# Mutating a helical minibinder against a fasciclin-repeat protein

Our target was a putative surface protein with fasciclin (FAS1) repeats from Jannaschia.

Target sequence: MTLKALGAELCLATPTSAASLAELVRADARLSLLAAALDAAGLTGTIAQEGRFTVYAPTDDAFAALRPGLFEALLAAENRAQLTELLRYHLDDRVLTTRDLPNRVIRVQTLLDKSRICLERRGDGMVVIDANGGMAQVTEADIRADNGVLHVIDRVLVPGGIPVCEDLAD

Starting binder: QESQRRQYIILLKWFIKMFKKQRKKAEEEFQELMKSGGGNSEEAKELKEEIRRLKKQIRELEEMLKEVEQQ

Computed backbone of the complex, before any changes:
């Protein structure tokens, strides 16, 4: 939305009250473990900065399903490098909404170097398929932040080889 | 239950792979330091401790994997 003020040219700007992705994650009671993990990995600043991002956000229930011992190991300070790689797999430096998806499966990059996920539109929603064929349902899609979009997912995405998808849409 | 167990196994295997990669990198750095004559340096001592810690972590994770695969 572009605004004009006091004789100066206005451009479309996000509302001053709009929250960043970092603020949305921190404020959402379902995402408290993701917020803690992003802080521990030093990635909160990445999704707080100006830009255009997509976050695929596992809920606390999604993290709990991986059993407490392993999740606690992921948060240990000595394992920060592994946690950072896992979390970068949930981030994209593009805005990808459900309405942007074609009627086919596409393979997209993440912030984890040389990695891919597959995105598939399912009616008005979508699913995310990780490198191991794990399918995460997007339970709440297209939550708008001032620097991108948040999709809440029901499973943690695990990096690995290249997922089997159809061709990427250009 | 089976979907959650499979997800847990996949993540355990990924974690073990990442620790093994880190251990191999540290071992390579240590060998380079030994070849350059730095075997008694503080850097060499830190690498040795890191390698030992990583070996212990890998064993612990592999035990967790064996336990879940027996279920």

Every structure and every effect on binding described here came from computation, and none was measured in an experiment.

## I10Y/M64W

Let's begin with a mutation on each binder helix. I10, on the first, lay against the target's N132 and V158, while M64, on the second, rested on target L70. Computed binding went down sharply. The variant could not be placed reliably on the target, and either enlarged side chain might have been responsible.

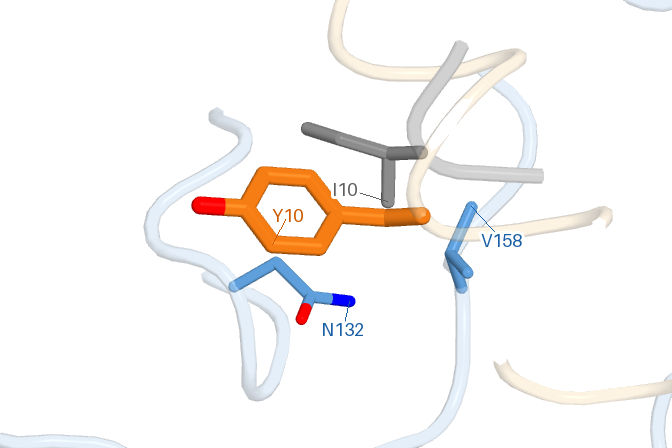
Binder mutation I10Y beside target N132 and V158, with the old side chain gray, the new one orange and target residues blue. The close-ups each come from a single predicted structure, whose polar contacts are dashed; some don't hold up in repeat predictions, and the text doesn't count them.

## M64W

Now take M64W alone, replacing the methionine that touched target L70. This too was predicted to be very harmful, with no dependable bound structure. The tryptophan was therefore enough to cause a large loss, perhaps because its rigid rings fitted less easily than a flexible methionine.

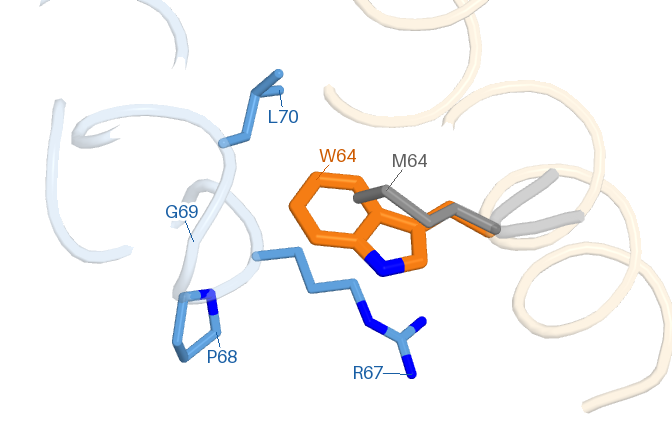
M64W near target R67, P68, G69 and L70.

## Q4D/F15L

On the binder's first helix, Q4 touched target A65, and F15 spread across target L70, A73, L74, N79 and Q82. With both mutated, computed binding went up, and this variant became the parent sequence.

The smaller L15 kept L70, L74 and Q82, D4 only grazed A65, and binder S3 gained a backbone hydrogen bond to target R155. A negative charge in that arginine's neighborhood may have helped, but we cannot divide the credit between the mutations.

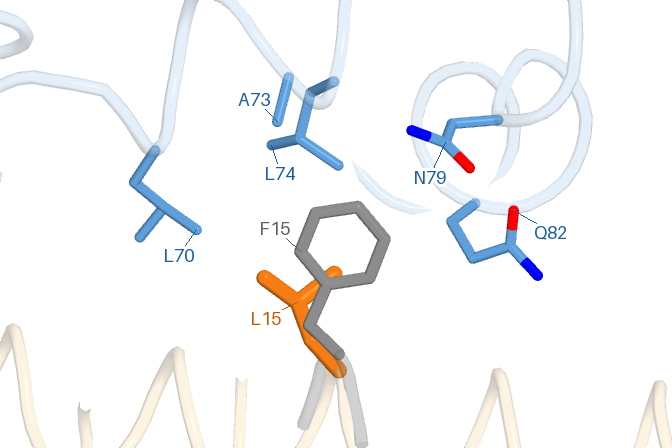
F15L among target L70, A73, L74, N79 and Q82.

## W14L

What about the tryptophan next door? Binder W14 covered target E85, L86, V158 and P159. Leucine in its place was predicted to be strongly harmful, and no trustworthy complex emerged. Although hydrophobic, leucine was probably too small to span this patch between a target helix and loop.

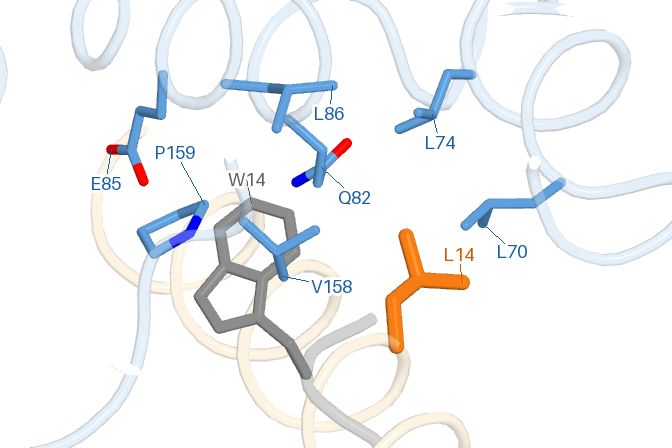
W14L with target L70, L74, Q82, E85, L86, V158 and P159.

## D4E/L12F

Here two first-helix residues grew: D4, which skimmed target A65, and L12, which leaned on target L70. Down went computed binding, by a wide margin. The binder's placement was too uncertain to tell us whether the longer acid or the aromatic ring was at fault.

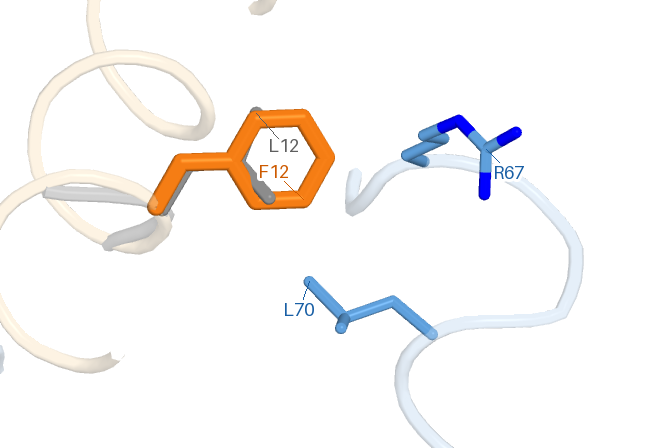
L12F next to target R67 and L70.

## L61M

Over on the second helix, L61 made only glancing contact with target L70. Swapping it for methionine was predicted to be harmless but brought no gain, so the parent sequence stayed. M61 hardly reached L70 either, as we might expect of a conservative change at the margin of an interface.

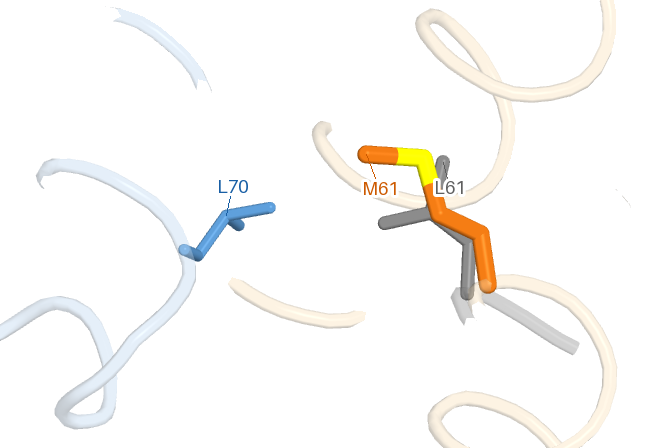
L61M and target L70.

## F19L

Binder F19, a helical turn beyond position 15, sat against target N79 and Q82. Leucine here was predicted to be helpful, and F19L joined Q4D/F15L in the parent sequence.

L19 kept only Q82, but contacts shifted elsewhere. Binder Y8, L11 and W14 picked up target L66, L86 and Q82, respectively, while binder L15 left target L70 and binder S3 lost its hydrogen bonding to target R155. Taking a bulky ring away from two polar amides may have let the helix settle better.

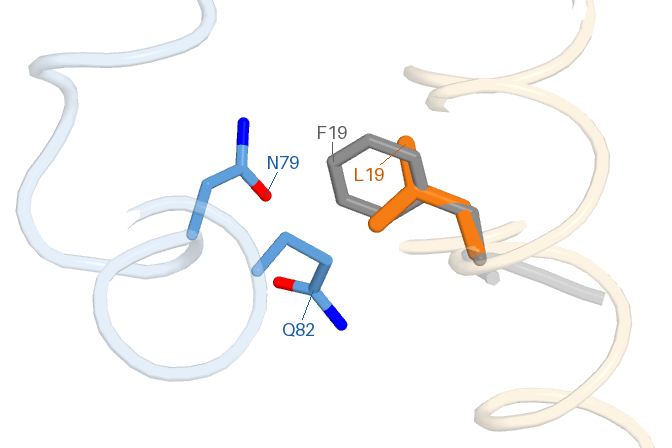
F19L facing target N79 and Q82.

## I10Y

Next came I10Y by itself, at the binder position touching target N132 and V158. Computed binding scarcely moved, and the mutation was not kept. Tyrosine held the same partners, while binder S3 regained a hydrogen bond to target R155 and binder W14 lost V158. Apparently there was room for a ring at position 10.

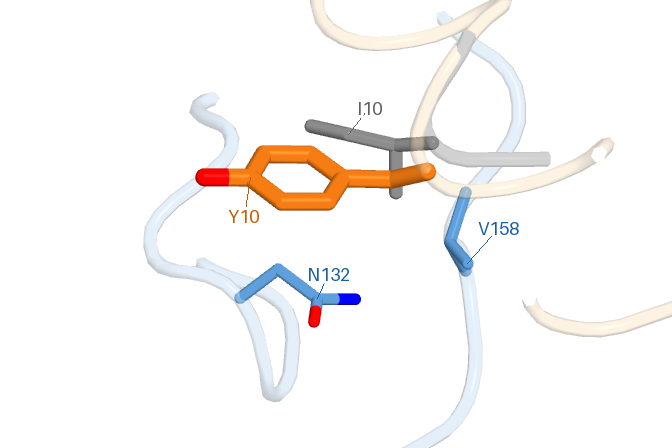
I10Y alongside target N132 and V158.

## I10M/L15K

This variant put methionine at I10, beside target N132 and V158, and lysine at L15, which contacted target L74 and Q82. The pair was predicted to be very harmful and gave no reliable binding arrangement. The likelier culprit was lysine, since burying a charge among the target's leucines would be costly, although it was not tested alone.

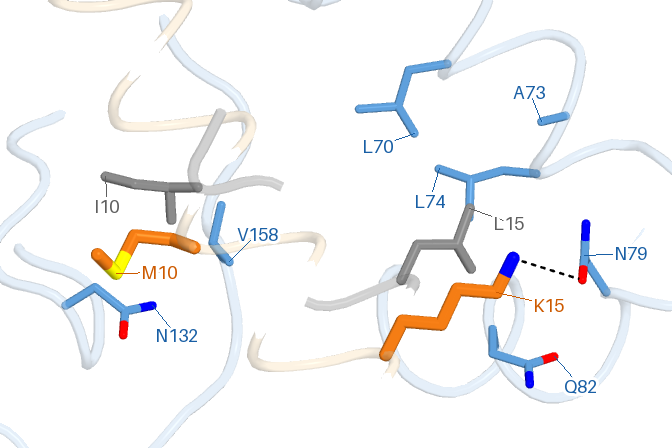
L15K and I10M with target L70, A73, L74, N79, Q82, N132 and V158.

## Y8Q/I10N

Now consider two polar amides on the first helix. They replaced Y8, which lay across target L66, R67 and L70, and I10, against target N132 and V158. The combination was predicted to be harmless, with no advantage, and the parent sequence stood.

Q8 gave up L70 but kept L66 and R67, adding a hydrogen bond to the R67 backbone. N10 retained isoleucine's partners, and binder E67 formed a salt bridge with target R67. The new polar contacts may have offset the lost hydrophobic ones.

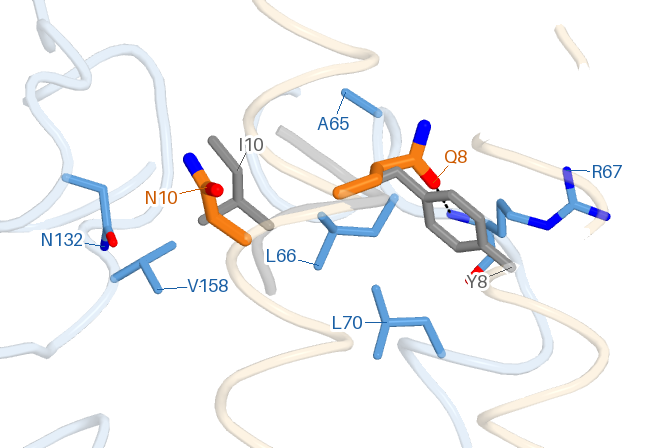
Y8Q and I10N near target A65, L66, R67, L70, N132 and V158.

## Y8L/Q22L

Leucines then replaced binder Y8, on target L66, R67 and L70, and binder Q22, which hydrogen-bonded to target Q82. Computed binding went down a long way.

L8 reached only R67, and L22, whose side chain cannot hydrogen-bond, just brushed Q82. Binder L19 and M64 also came away from target Q82 and L70, respectively. These losses presumably outweighed gains that included a salt bridge from binder D4 to target R155.

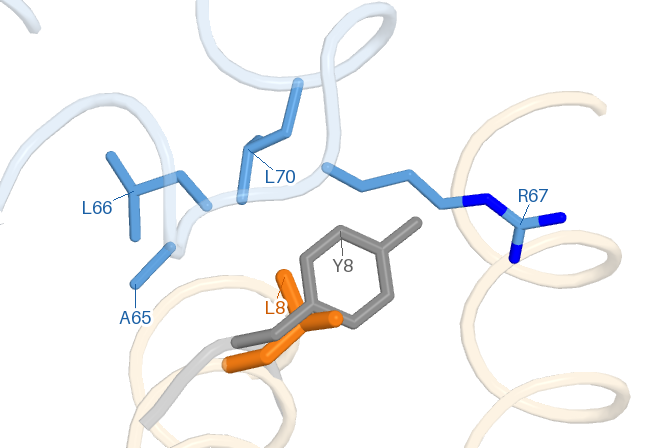
Y8L beside target A65, L66, R67 and L70.

## L12F/Q22E

In this variant, binder L12, on target L70, became aromatic, and binder Q22, the hydrogen-bond partner of target Q82, became acidic. Together they were predicted to be severely harmful.

E22 preserved the hydrogen bond. F12 touched target R67 as well as L70, but binder Y8 and M64 both lost L70. The ring may have crowded its neighbors off that leucine, though we cannot exclude a cost from the new charge.

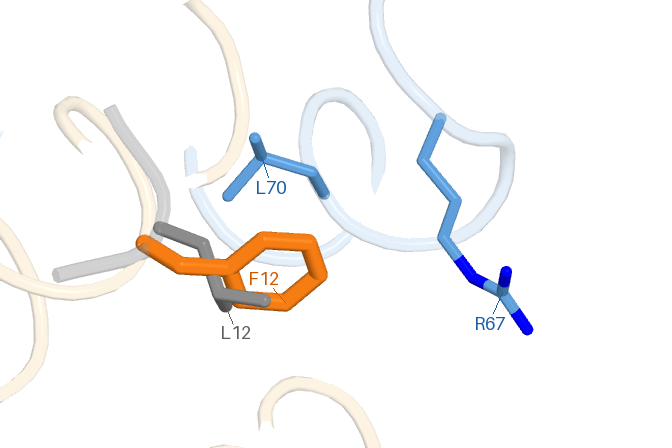
L12F with target R67 and L70.

## L12F/L19R

The same mutation beside target L70 was then paired with arginine at binder L19, which touched target Q82. Again computed binding went down steeply, this time without a credible complex to inspect. L12F had now appeared in three heavy losses, which cast suspicion on it and left arginine's own effect unknown.

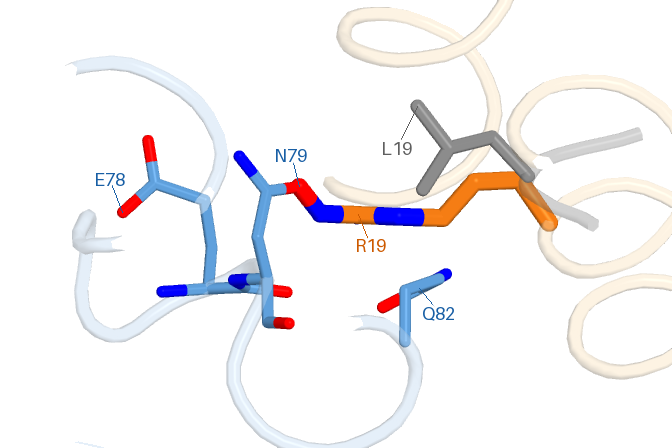
L19R near target E78, N79 and Q82.

## Y8L/Q57L

We return to binder Y8, over target L66, R67 and L70, now mutated along with Q57, a second-helix residue hydrogen-bonded to target N79. These leucines were predicted to be harmful.

L8 again kept only R67, and binder M64 again lost L70. L57 forfeited the hydrogen bond and made only faint contact with target A73 and N79. It seems that neither leucine packed well enough to replace what was removed.

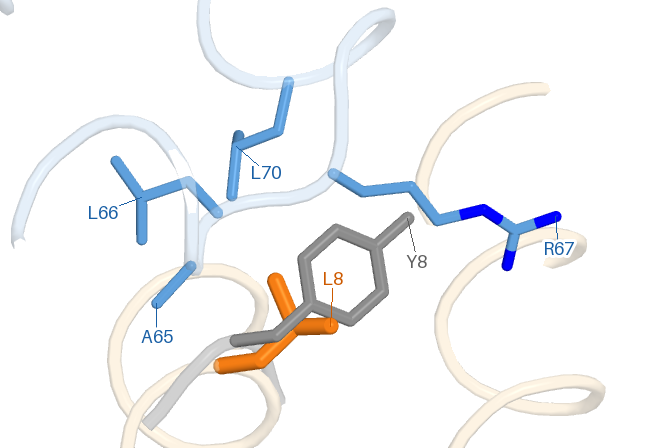
Y8L among target A65, L66, R67 and L70.

## Q7L/W14N

Binder Q7 lay against target R155 and hydrogen-bonded to the backbone of target V156, while binder W14 covered target Q82, E85, L86, V158 and P159. With leucine and asparagine in their places, computed binding went down drastically, leaving no convincing bound model. Losing tryptophan could have been sufficient, judging by W14L, so we learned little about Q7L.

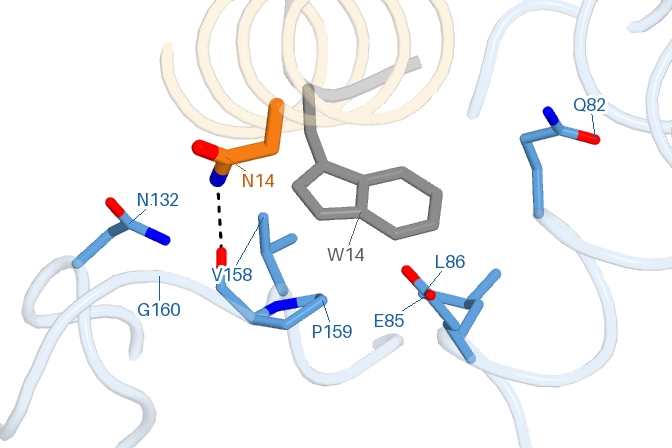
W14N with target Q82, E85, L86, N132, V158, P159 and G160.

## L15I/Q71I

Isoleucine went in at binder L15, against target L74 and Q82, and at the binder's terminal Q71, hydrogen-bonded to target R67. The changes were predicted to be highly harmful.

I15 touched target L70 and L74 but lost Q82, and I71 scarcely met R67. Isoleucine branches close to the backbone and may have fitted the helix poorly, or the missing hydrogen bond may have mattered.

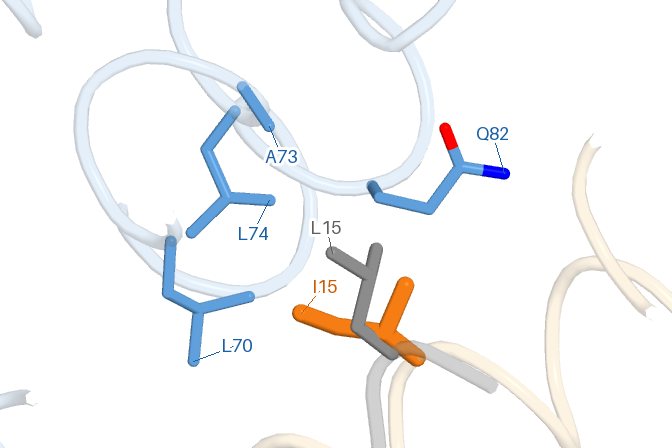
L15I facing target L70, A73, L74 and Q82.

## M64W on the Q4D/F15L/F19L parent sequence

By now binder M64 rested on target G69 as well as L70. When tryptophan replaced it in this setting, computed binding went down, though less dramatically than before. W64 touched the same residues, so the contacts did not explain the loss.

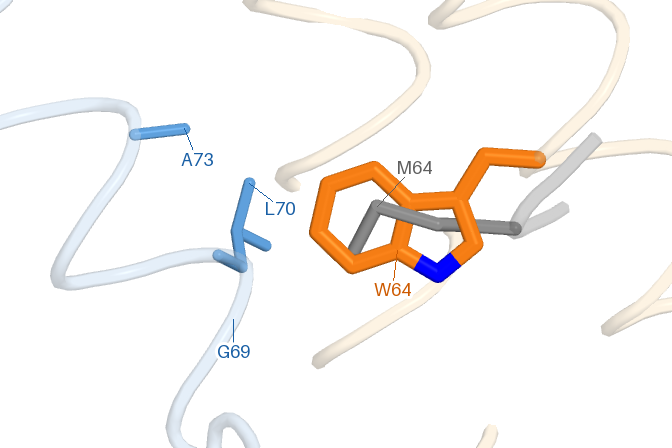
M64W beside target G69, L70 and A73.

## Q7N/L15F

Here binder Q7, which touched target R155 and hydrogen-bonded to the V156 backbone, was shortened, and binder L15, on target L74 and Q82, reverted to phenylalanine. The pair was predicted to be helpful and was carried into the parent sequence.

N7 preserved both interactions, and F15 extended to target L70, A73 and N79 as well. Binder S3 hydrogen-bonded to target R155 and binder V68 met target R67, although binder R5 brought a like charge close to R67. The ring's wider coverage may have helped, but leucine had also been part of an improvement, and neither swap was tested alone.

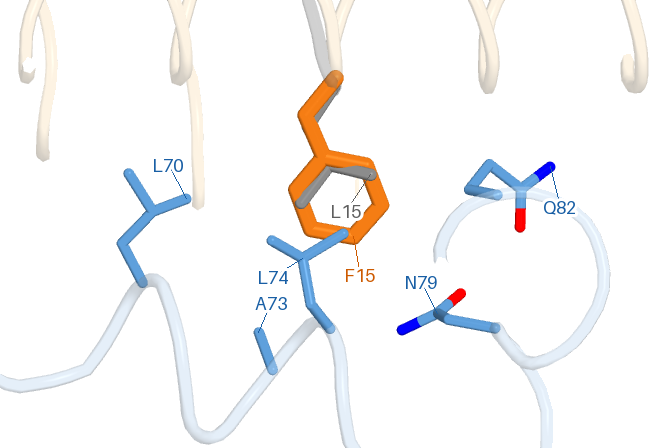
L15F among target L70, A73, L74, N79 and Q82.

## Q4D/Q7N/F19L and what the target wants

That last variant was the best overall. It differed from the start by Q4D/Q7N/F19L, its computed binding had gone up greatly, and its interface was modelled with confidence.

Final binder: QESDRRNYIILLKWFIKMLKKQRKKAEEEFQELMKSGGGNSEEAKELKEEIRRLKKQIRELEEMLKEVEQQ

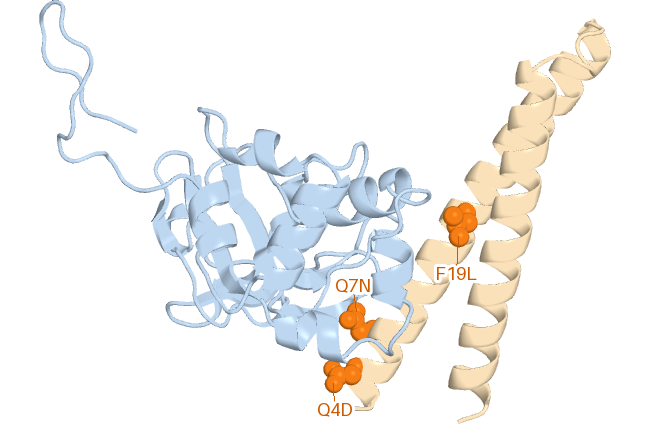
The final complex, with the target pale blue, the binder pale orange and the side chains of Q4D/Q7N/F19L as orange spheres.

So what should we take away? The predictions favored a hydrophobic face on the binder's first helix, with L11, L12, W14 and F15 covering target L66, L70, L74, L86 and V158. Tryptophan at 14 had the clearest support, while L11 was never varied. Phenylalanine or leucine served at 15, leucine outperformed phenylalanine at 19, and methionine outperformed tryptophan at 64 on the second helix.

Around that face, the favored designs offered polar groups: an amide at binder position 7 for the target's V156 backbone, and glutamines at 22, 57 and 71 for target Q82, N79 and R67. Aspartate at 4 and asparagine at 7 each arrived in a helpful pair. Position 8 accepted tyrosine or glutamine, both able to hydrogen-bond, and position 10 tolerated isoleucine, tyrosine or asparagine.

The predictions argued most directly against shrinking binder W14 or placing tryptophan at 64. Less certainly, because these mutations always had partners, they disfavored phenylalanine at 12, lysine or isoleucine at 15, leucine at 8, and hydrophobic replacements for the hydrogen-bonding glutamines.